The target is CRISPR-associated endoribonuclease Cas2 from the PVC group.

Target sequence: MLTVIAYDIADQRRLARIARVCEDYGMRVQYSVFECYLEPDRVDELWNKLEDELDLEEDRIVAYTLDAKCAKKIRTAGTMVCSERVVCYLV

Starting minibinder sequence: SERERREAAFLSVVRYFARKMRNEMGASEEQIRRFVKAMVSVHAEGEEAYILLEEGFDVADRVLAEN

The predicted pose of the binder on its target:
Amino acid sequence: MLTVIAYDIADQRRLARIARVCEDYGMRVQYSVFECYLEPDRVDELWNKLEDELDLEEDRIVAYTLDAKCAKKIRTAGTMVCSERVVCYLV
Amino acid sequence: SERERREAAFLSVVRYFARKMRNEMGASEEQIRRFVKAMVSVHAEGEEAYILLEEGFDVADRVLAEN
């Protein structure tokens, strides 16, 4: 099950910590984008660690889970960033 | 410019995952478009988000046309 993590972190120290967390779960595809092949409970674990590191006033993050069998699941945290919220599309 | 480089990097990510979603997971156009929206929401707001959405959807359409 593929989960894509993308983020925009305002602080360099938090950015480094977020990247280190992501590196334990997947592979960097781009500067602030990771691909992670994880089971659902490992995605929950990753998300909890990322939330612990985030500044919800300054940072943005999305976790988009792709499954050939199941509907897609999107998780977001941080600042509001567009006219439509993509915070939680439970499927 | 730096803005153009950031936009190119963004579109490269969109293309990479759109192809993977289509070719490996059989994702629909709607699923790929939802992914593009999620990626834009992390990287942009306001007018820039609108521009990235249009460009990202164009990339998604091109990927879908490859099949």

All structures and effects on binding described here are computed, not measured.

## Mutant 1

Q: The binder's Arg34 grazes target Tyr64, Ile74 and Val91, and its Ala44 grazes target Arg60. Following R34E and A44Y, how does binding compare with the starting template?

A: It is predicted to be far worse, and the template stays. No reliable complex emerges to show whether the charge reversal in helix 2 or the bulkier loop residue is responsible.

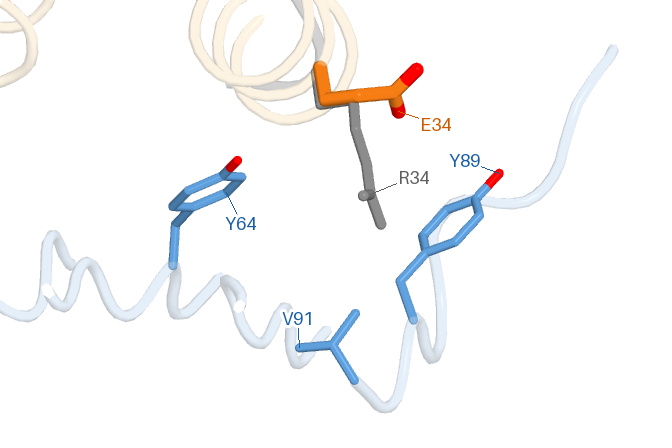
R34E overlaid on the template's pose, with the old side chain gray, the new one orange, and target Tyr64, Tyr89 and Val91 blue. The close-ups each come from a single predicted structure, whose polar contacts are dashed; the text goes by what most predictions agree on, which may be fewer bonds.

## Mutant 2

Q: Binder Gln31, in helix 2, makes a backbone hydrogen bond with target Tyr64 and rests against Lys72; loop residue Glu45 skims target Arg60. If Q31D and E45K were the only differences, would binding remain the same?

A: No, it is predicted to increase, and this becomes the template. The binder shifts, leaving Asp31 just brushing target Tyr64 and Lys45 without a steady partner. These contacts do not explain the gain.

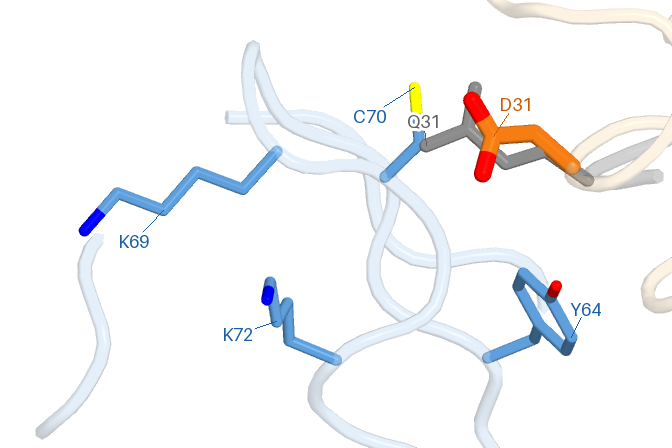
Q31D beside target Tyr64, Lys69, Cys70 and Lys72.

## Mutant 3

Q: Binder Ala9 lightly touches target Gln30, and binder His43 grazes target Ala6, Tyr7 and Arg60. Do A9E and H43P improve, impair or maintain binding?

A: They likely impair it severely, with no dependable bound structure. Proline may distort the end of helix 2, though its effect cannot be separated from the new charge on helix 1.

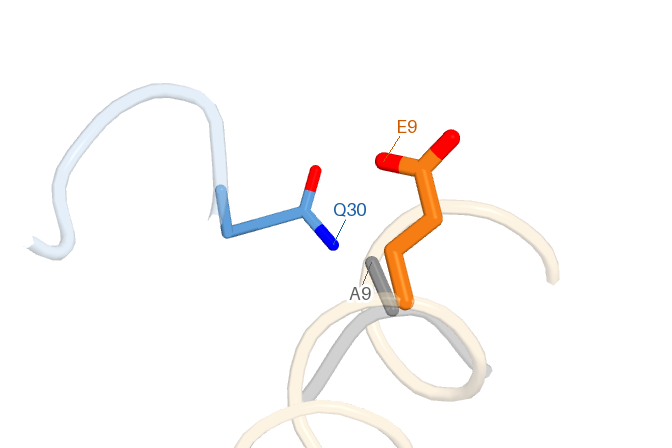
A9E overlaid on the template's pose near target Gln30.

## Mutant 4

Q: Binder Tyr16, in helix 1, lies against target Val29 and Glu35 and hydrogen-bonds to the latter; binder Glu47 has no lasting contact. Following Y16A and E47K, how does binding compare with the template?

A: Predicted binding is much weaker, and the binder cannot be placed reliably. Losing tyrosine is the plausible cause, since alanine offers neither a ring for packing nor a hydroxyl for bonding.

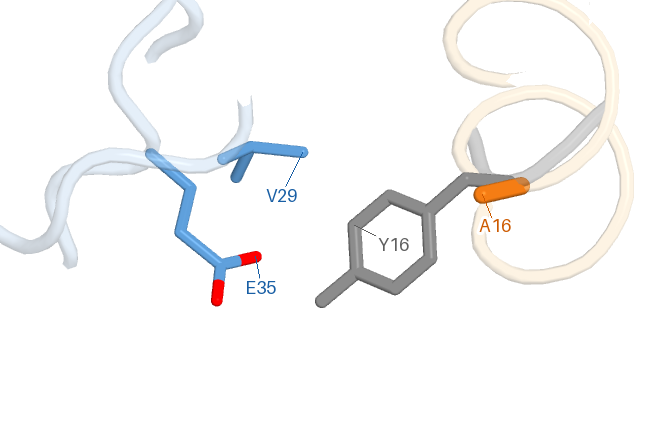
Y16A overlaid on the template's pose near target Val29 and Glu35.

## Mutant 5

Q: In the binder's helix 1, Ala9 skims target Gln30, while Val13 nestles against target Gln30 and Val33. Would binding stay the same with A9L and V13S?

A: No, it is expected to fall sharply. The binder shifts and its Asp31 meets target Lys72, but Leu9 only grazes target Gln30 and Tyr31, and Ser13 hardly reaches valine's former partners. Serine is probably too small and polar for this patch.

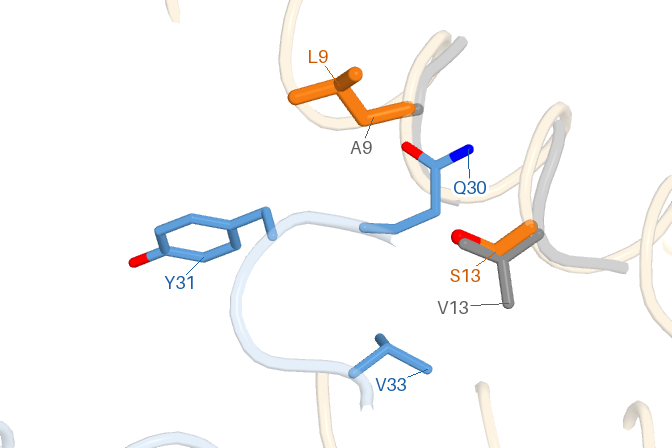
V13S and A9L beside target Gln30, Tyr31 and Val33.

## Mutant 6

Q: Binder Met21, in helix 1, sits against target Leu66, while binder Glu24 makes no steady contact. Do M21R and E24F improve, impair or maintain binding?

A: They likely impair it greatly, and no trustworthy complex forms. Arginine brings a charge to a hydrophobic contact, a plausible penalty, although the phenylalanine may also contribute.

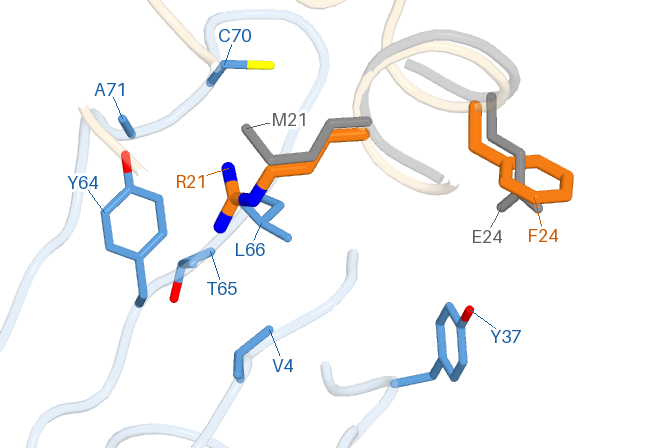
E24F and M21R overlaid on the template's pose, with target residues including Val4, Tyr37, Tyr64 and Leu66.

## Mutant 7

Q: Binder Phe17 reaches from helix 1 to target Leu2, Val4, Val29, Val33 and Glu35, and binder Lys20 hydrogen-bonds to target Tyr37. Following F17M and K20E, how does binding compare?

A: It is modelled as far worse, with no clear binding mode. Methionine may cover these strands less well than a flat ring, and glutamate cannot donate lysine's hydrogen bond.

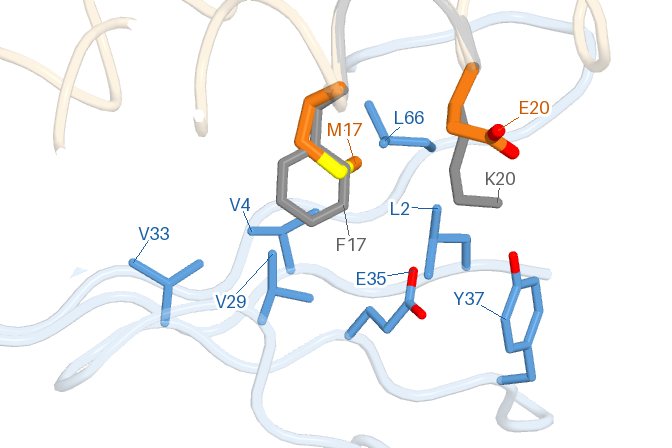
F17M and K20E overlaid on the template's pose, with target residues including Leu2, Val4, Glu35 and Tyr37.

## Mutant 8

Q: Neither Arg33 in the binder's helix 2 nor Tyr50 in its helix 3 steadily touches the target. If R33Y and Y50E were the only differences, would binding remain the same?

A: No, it is predicted to decrease. Neither new residue engages the target, so contacts offer no explanation. Altered overall charge or fold stability might matter.

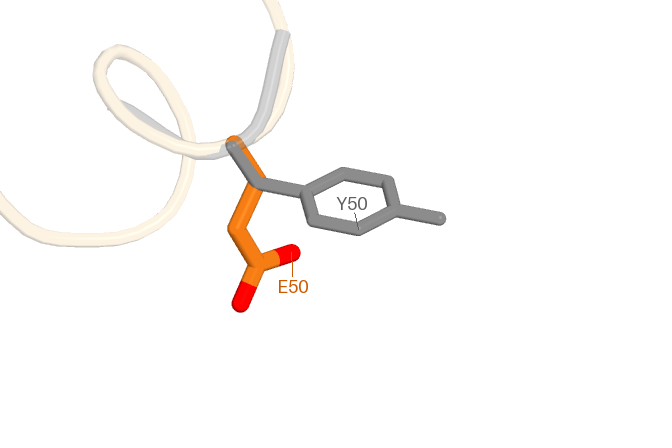
Y50E with the template overlaid on the new pose and no target residue near enough to draw.

## Mutant 9

Q: Binder Lys37, in helix 2, leans on target Tyr89 and Leu90; binder Ala49, in helix 3, has no steady partner. Do K37R and A49T improve, impair or maintain binding?

A: They likely improve it, and both join the template. Arg37 only brushes target Val91, but Thr49 settles against target Val86. Binder Asp31 now meets target Lys72, and binder Lys45 forms a salt bridge with target Asp8. These additions may outweigh the lost packing, though neither mutation can be credited alone.

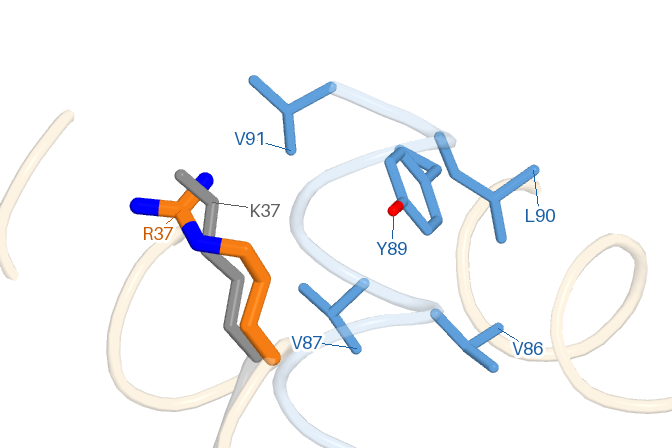
K37R beside target Val86, Val87, Tyr89, Leu90 and Val91.

## Mutant 10

Q: Binder Phe17 still covers the patch around target Leu2, Val4 and Val29, and binder Arg37 skims target Val91. Following F17L and R37E, how does binding compare with the new template?

A: It is computed to be much poorer, and the binder's position is uncertain. Leucine is hydrophobic but may underfill the ring's space; the charge reversal could hurt too.

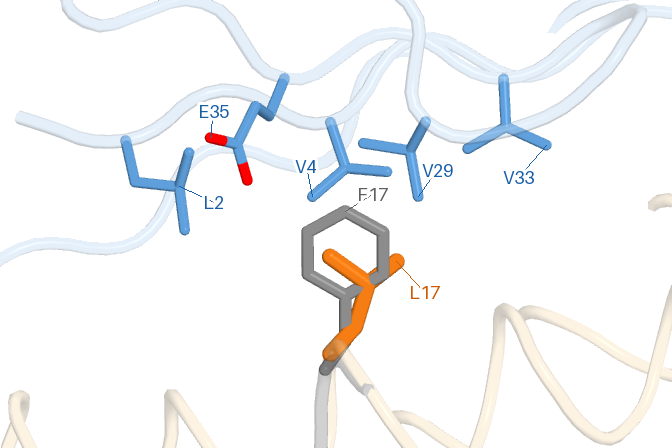
F17L overlaid on the template's pose near target Leu2, Val4, Val29, Val33 and Glu35.

## Mutant 11

Q: Binder Arg34 now lies against target Ile74 and the like-charged Lys72. Binder His43 grazes target Ala6, Tyr7, Ser32, Val33 and Arg60. Would binding stay the same with R34E and H43F?

A: No, it is predicted to rise, and both are kept. Phe43 packs against target Val33, while Glu34 only skims target Tyr64. Binder Ser41 gains a backbone hydrogen bond to target Arg60, although binder Lys45 now sits near that positive charge. Binder Ala9 and Phe17 lose their packing with target Gln30 and Val33, respectively.

Less repulsion from target Lys72 and a better hydrophobic fit may both help. R34E also appears in mutant 1, so its accompanying mutation or the template evidently matters.

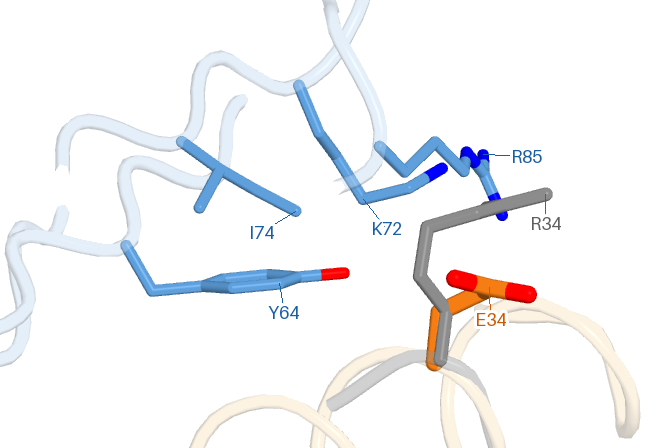
R34E beside target Tyr64, Lys72, Ile74 and Arg85.

## Mutant 12

Q: Binder Ala9 lightly touches target Gln30, and binder Ser41, in helix 2, has its backbone bond to target Arg60. Do A9T and S41L improve, impair or maintain binding?

A: They likely maintain it, so the template stays. Thr9 rests on target Gln30, and Leu41 keeps the bond while reaching target Val62. Binder Phe17, Asp31 and Met39 gain contacts with target Val33, Leu66 and Val4, respectively. Why this extra packing brings no benefit is unclear.

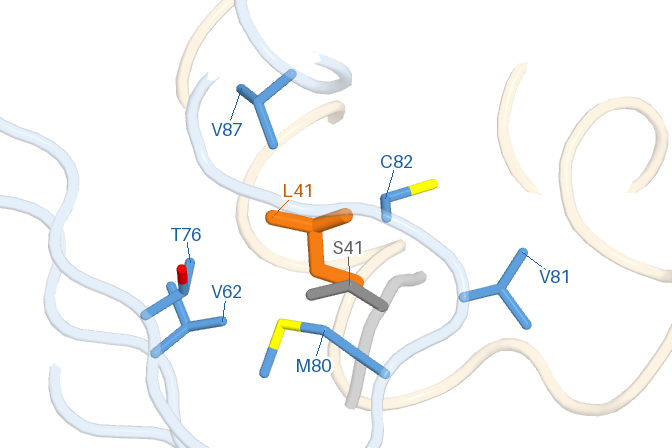
S41L with target residues including Val62, Met80 and Val81.

## Mutant 13

Q: Binder Phe17 contacts target Leu2, Val4, Val29 and Glu35. Binder Val42, in helix 2, fits among target Ala6, Tyr7, Ile61 and Val62, with a backbone hydrogen bond to Arg60. Following F17W and V42S, how does binding compare?

A: It is predicted to be far weaker, with no convincing complex. Serine probably leaves valine's hydrophobic niche poorly filled, while tryptophan may crowd its own site.

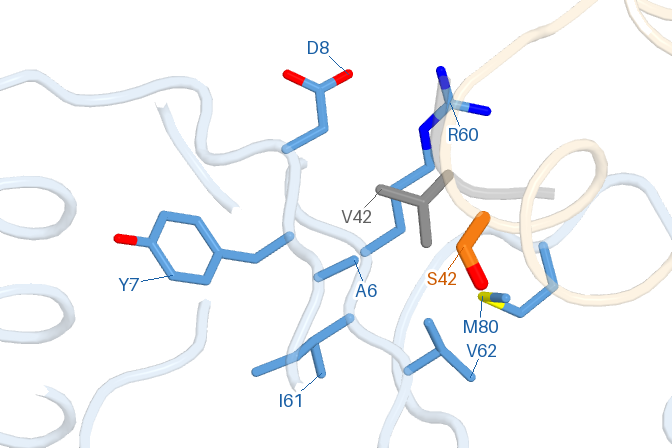
V42S overlaid on the template's pose, with target residues including Ala6, Tyr7, Ile61 and Val62.

## Mutant 14

Q: Binder Phe17 has those same contacts, and binder Asp31 forms a salt bridge with target Lys72. If F17W and D31P were the only differences, would binding remain the same?

A: No, it is expected to drop steeply. Trp17 retains target Leu2, Val4 and Glu35 but loses Val29. Pro31 makes a backbone hydrogen bond to target Tyr64, without the salt bridge. Binder Tyr16 and Phe43 lose their packing against target Glu35 and Val33, respectively. The larger ring may unsettle its neighbours, compounding the lost charge pair.

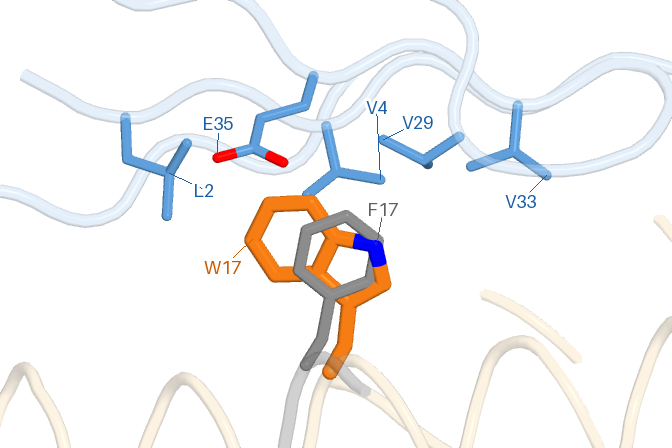
F17W beside target Leu2, Val4, Val29, Val33 and Glu35.

## Mutant 15

Q: Binder Phe43 rests on target Val33, and Ala44, in the following loop, has a backbone hydrogen bond to target Arg60. Do F43D and A44P improve, impair or maintain binding?

A: They likely impair it heavily, leaving no reliable placement. Aspartate puts a charge beside a hydrophobic residue, and proline may bend the loop away from its bond.

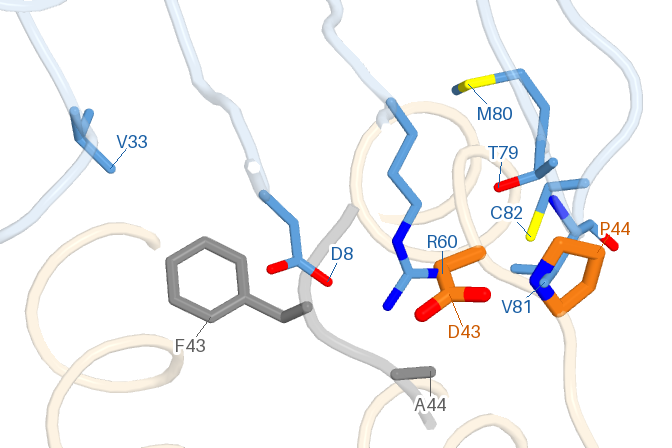
F43D and A44P overlaid on the template's pose, with target residues including Asp8, Val33 and Arg60.

## Mutant 16

Q: Binder Glu34 brushes target Tyr64, while binder Val42 fills the niche by target Ile61 and Val62. Following E34K and V42K, how does binding compare with the template?

A: It is modelled as much worse, without a credible bound structure. Earlier templates tolerate a positive charge at position 34, so suspicion falls mainly on forcing a long, charged lysine into valine's niche.

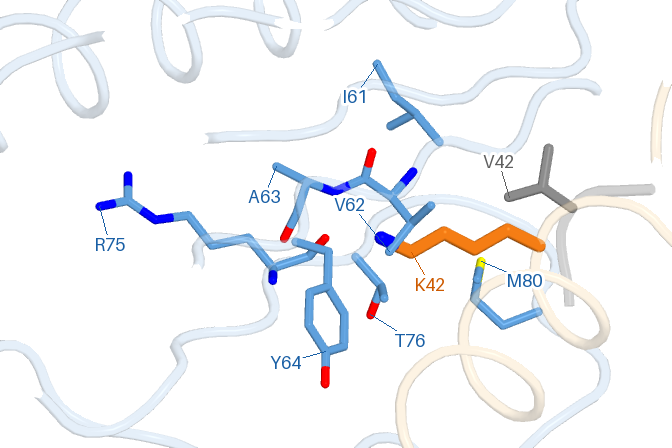
V42K overlaid on the template's pose, with target residues including Ile61, Val62 and Tyr64.

## Mutant 17

Q: In the binder's helix 2, Met39 lies against target Ala6, and Ser41 has its backbone bond to target Arg60. Would binding stay the same with M39D and S41L?

A: No, a large decrease is predicted, and the complex is poorly defined. Because S41L is tolerated in mutant 12, the likelier cause is a short, charged aspartate replacing methionine at a nonpolar contact.

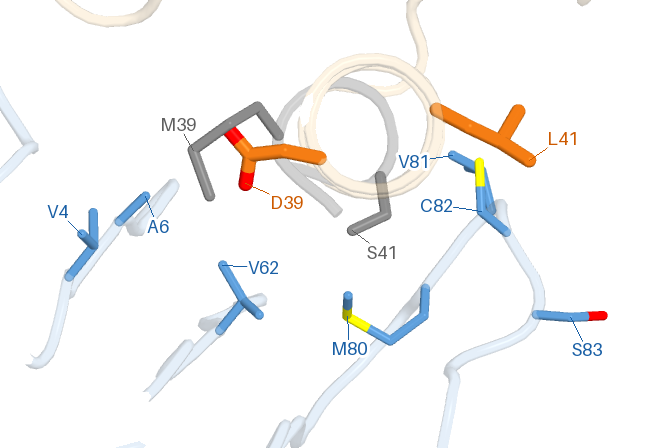
M39D and S41L overlaid on the template's pose, with target residues including Val4, Ala6 and Val62.

## Mutant 18

Q: Binder Asp31 pairs with target Lys72, and binder Lys45 pairs with target Asp8 while lying near Arg60. Do D31I and K45S improve, impair or maintain binding?

A: They likely impair it greatly, and no dependable arrangement emerges. Neither replacement can form a salt bridge, suggesting that one or both charge pairs help anchor the binder.

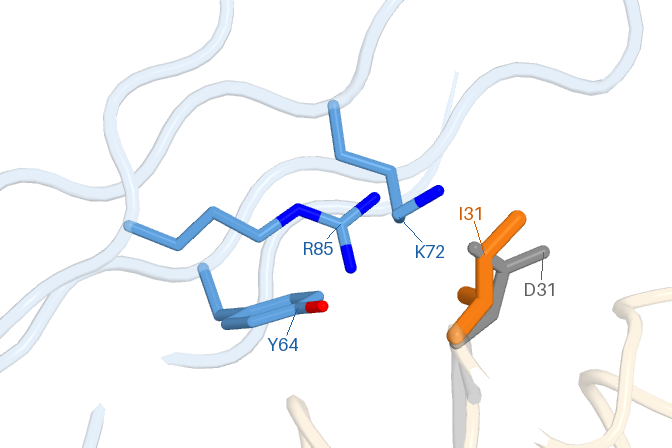
D31I overlaid on the template's pose near target Tyr64, Lys72 and Arg85.

## What the target wants

The best design is mutant 11, which carries Q31D, R34E, K37R, H43F, E45K and A49T. It is predicted to bind far better than the start, through a confidently modelled interface.

Final sequence: SERERREAAFLSVVRYFARKMRNEMGASEEDIREFVRAMVSVFAKGEETYILLEEGFDVADRVLAEN

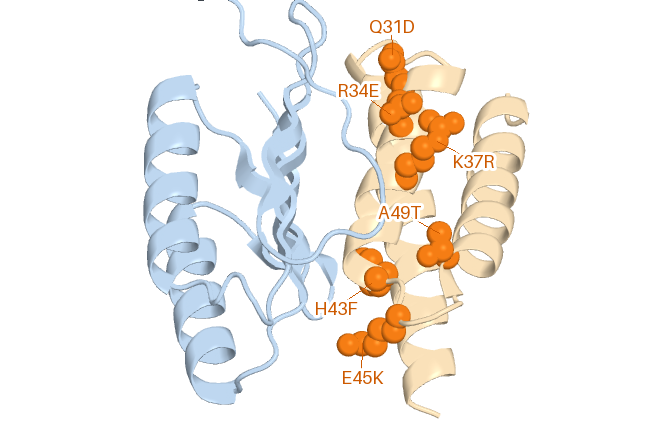
The final complex, with the target pale blue, the binder pale orange and side chains that differ from the start as orange spheres.

The predictions favor a hydrophobic face on two helices laid across the target's strands. On binder helix 1, this means Val13 against target Gln30 and Val33, Tyr16 hydrogen-bonded to target Glu35, Phe17 over target Leu2, Val4 and Val29, and Met21 and Met25 on target Leu66. On helix 2, Phe35 and Ala38 cover target Tyr64, Met39 meets target Ala6, compact Val42 fits beside target Ile61 and Val62, and Phe43 reaches target Val33.

Around this core, they favor complementary charges: an acid at binder position 31 for target Lys72, a base at 45 for target Asp8, and possibly no positive charge at 34. Binder positions 41, 42 and 44 add backbone hydrogen bonds to target Arg60.

They disfavor charged or small polar residues in the core, prolines at binder positions 31, 43 and 44, and trading Phe17 for methionine, leucine or tryptophan. Because every mutant changes two residues, these preferences at single positions remain inferences.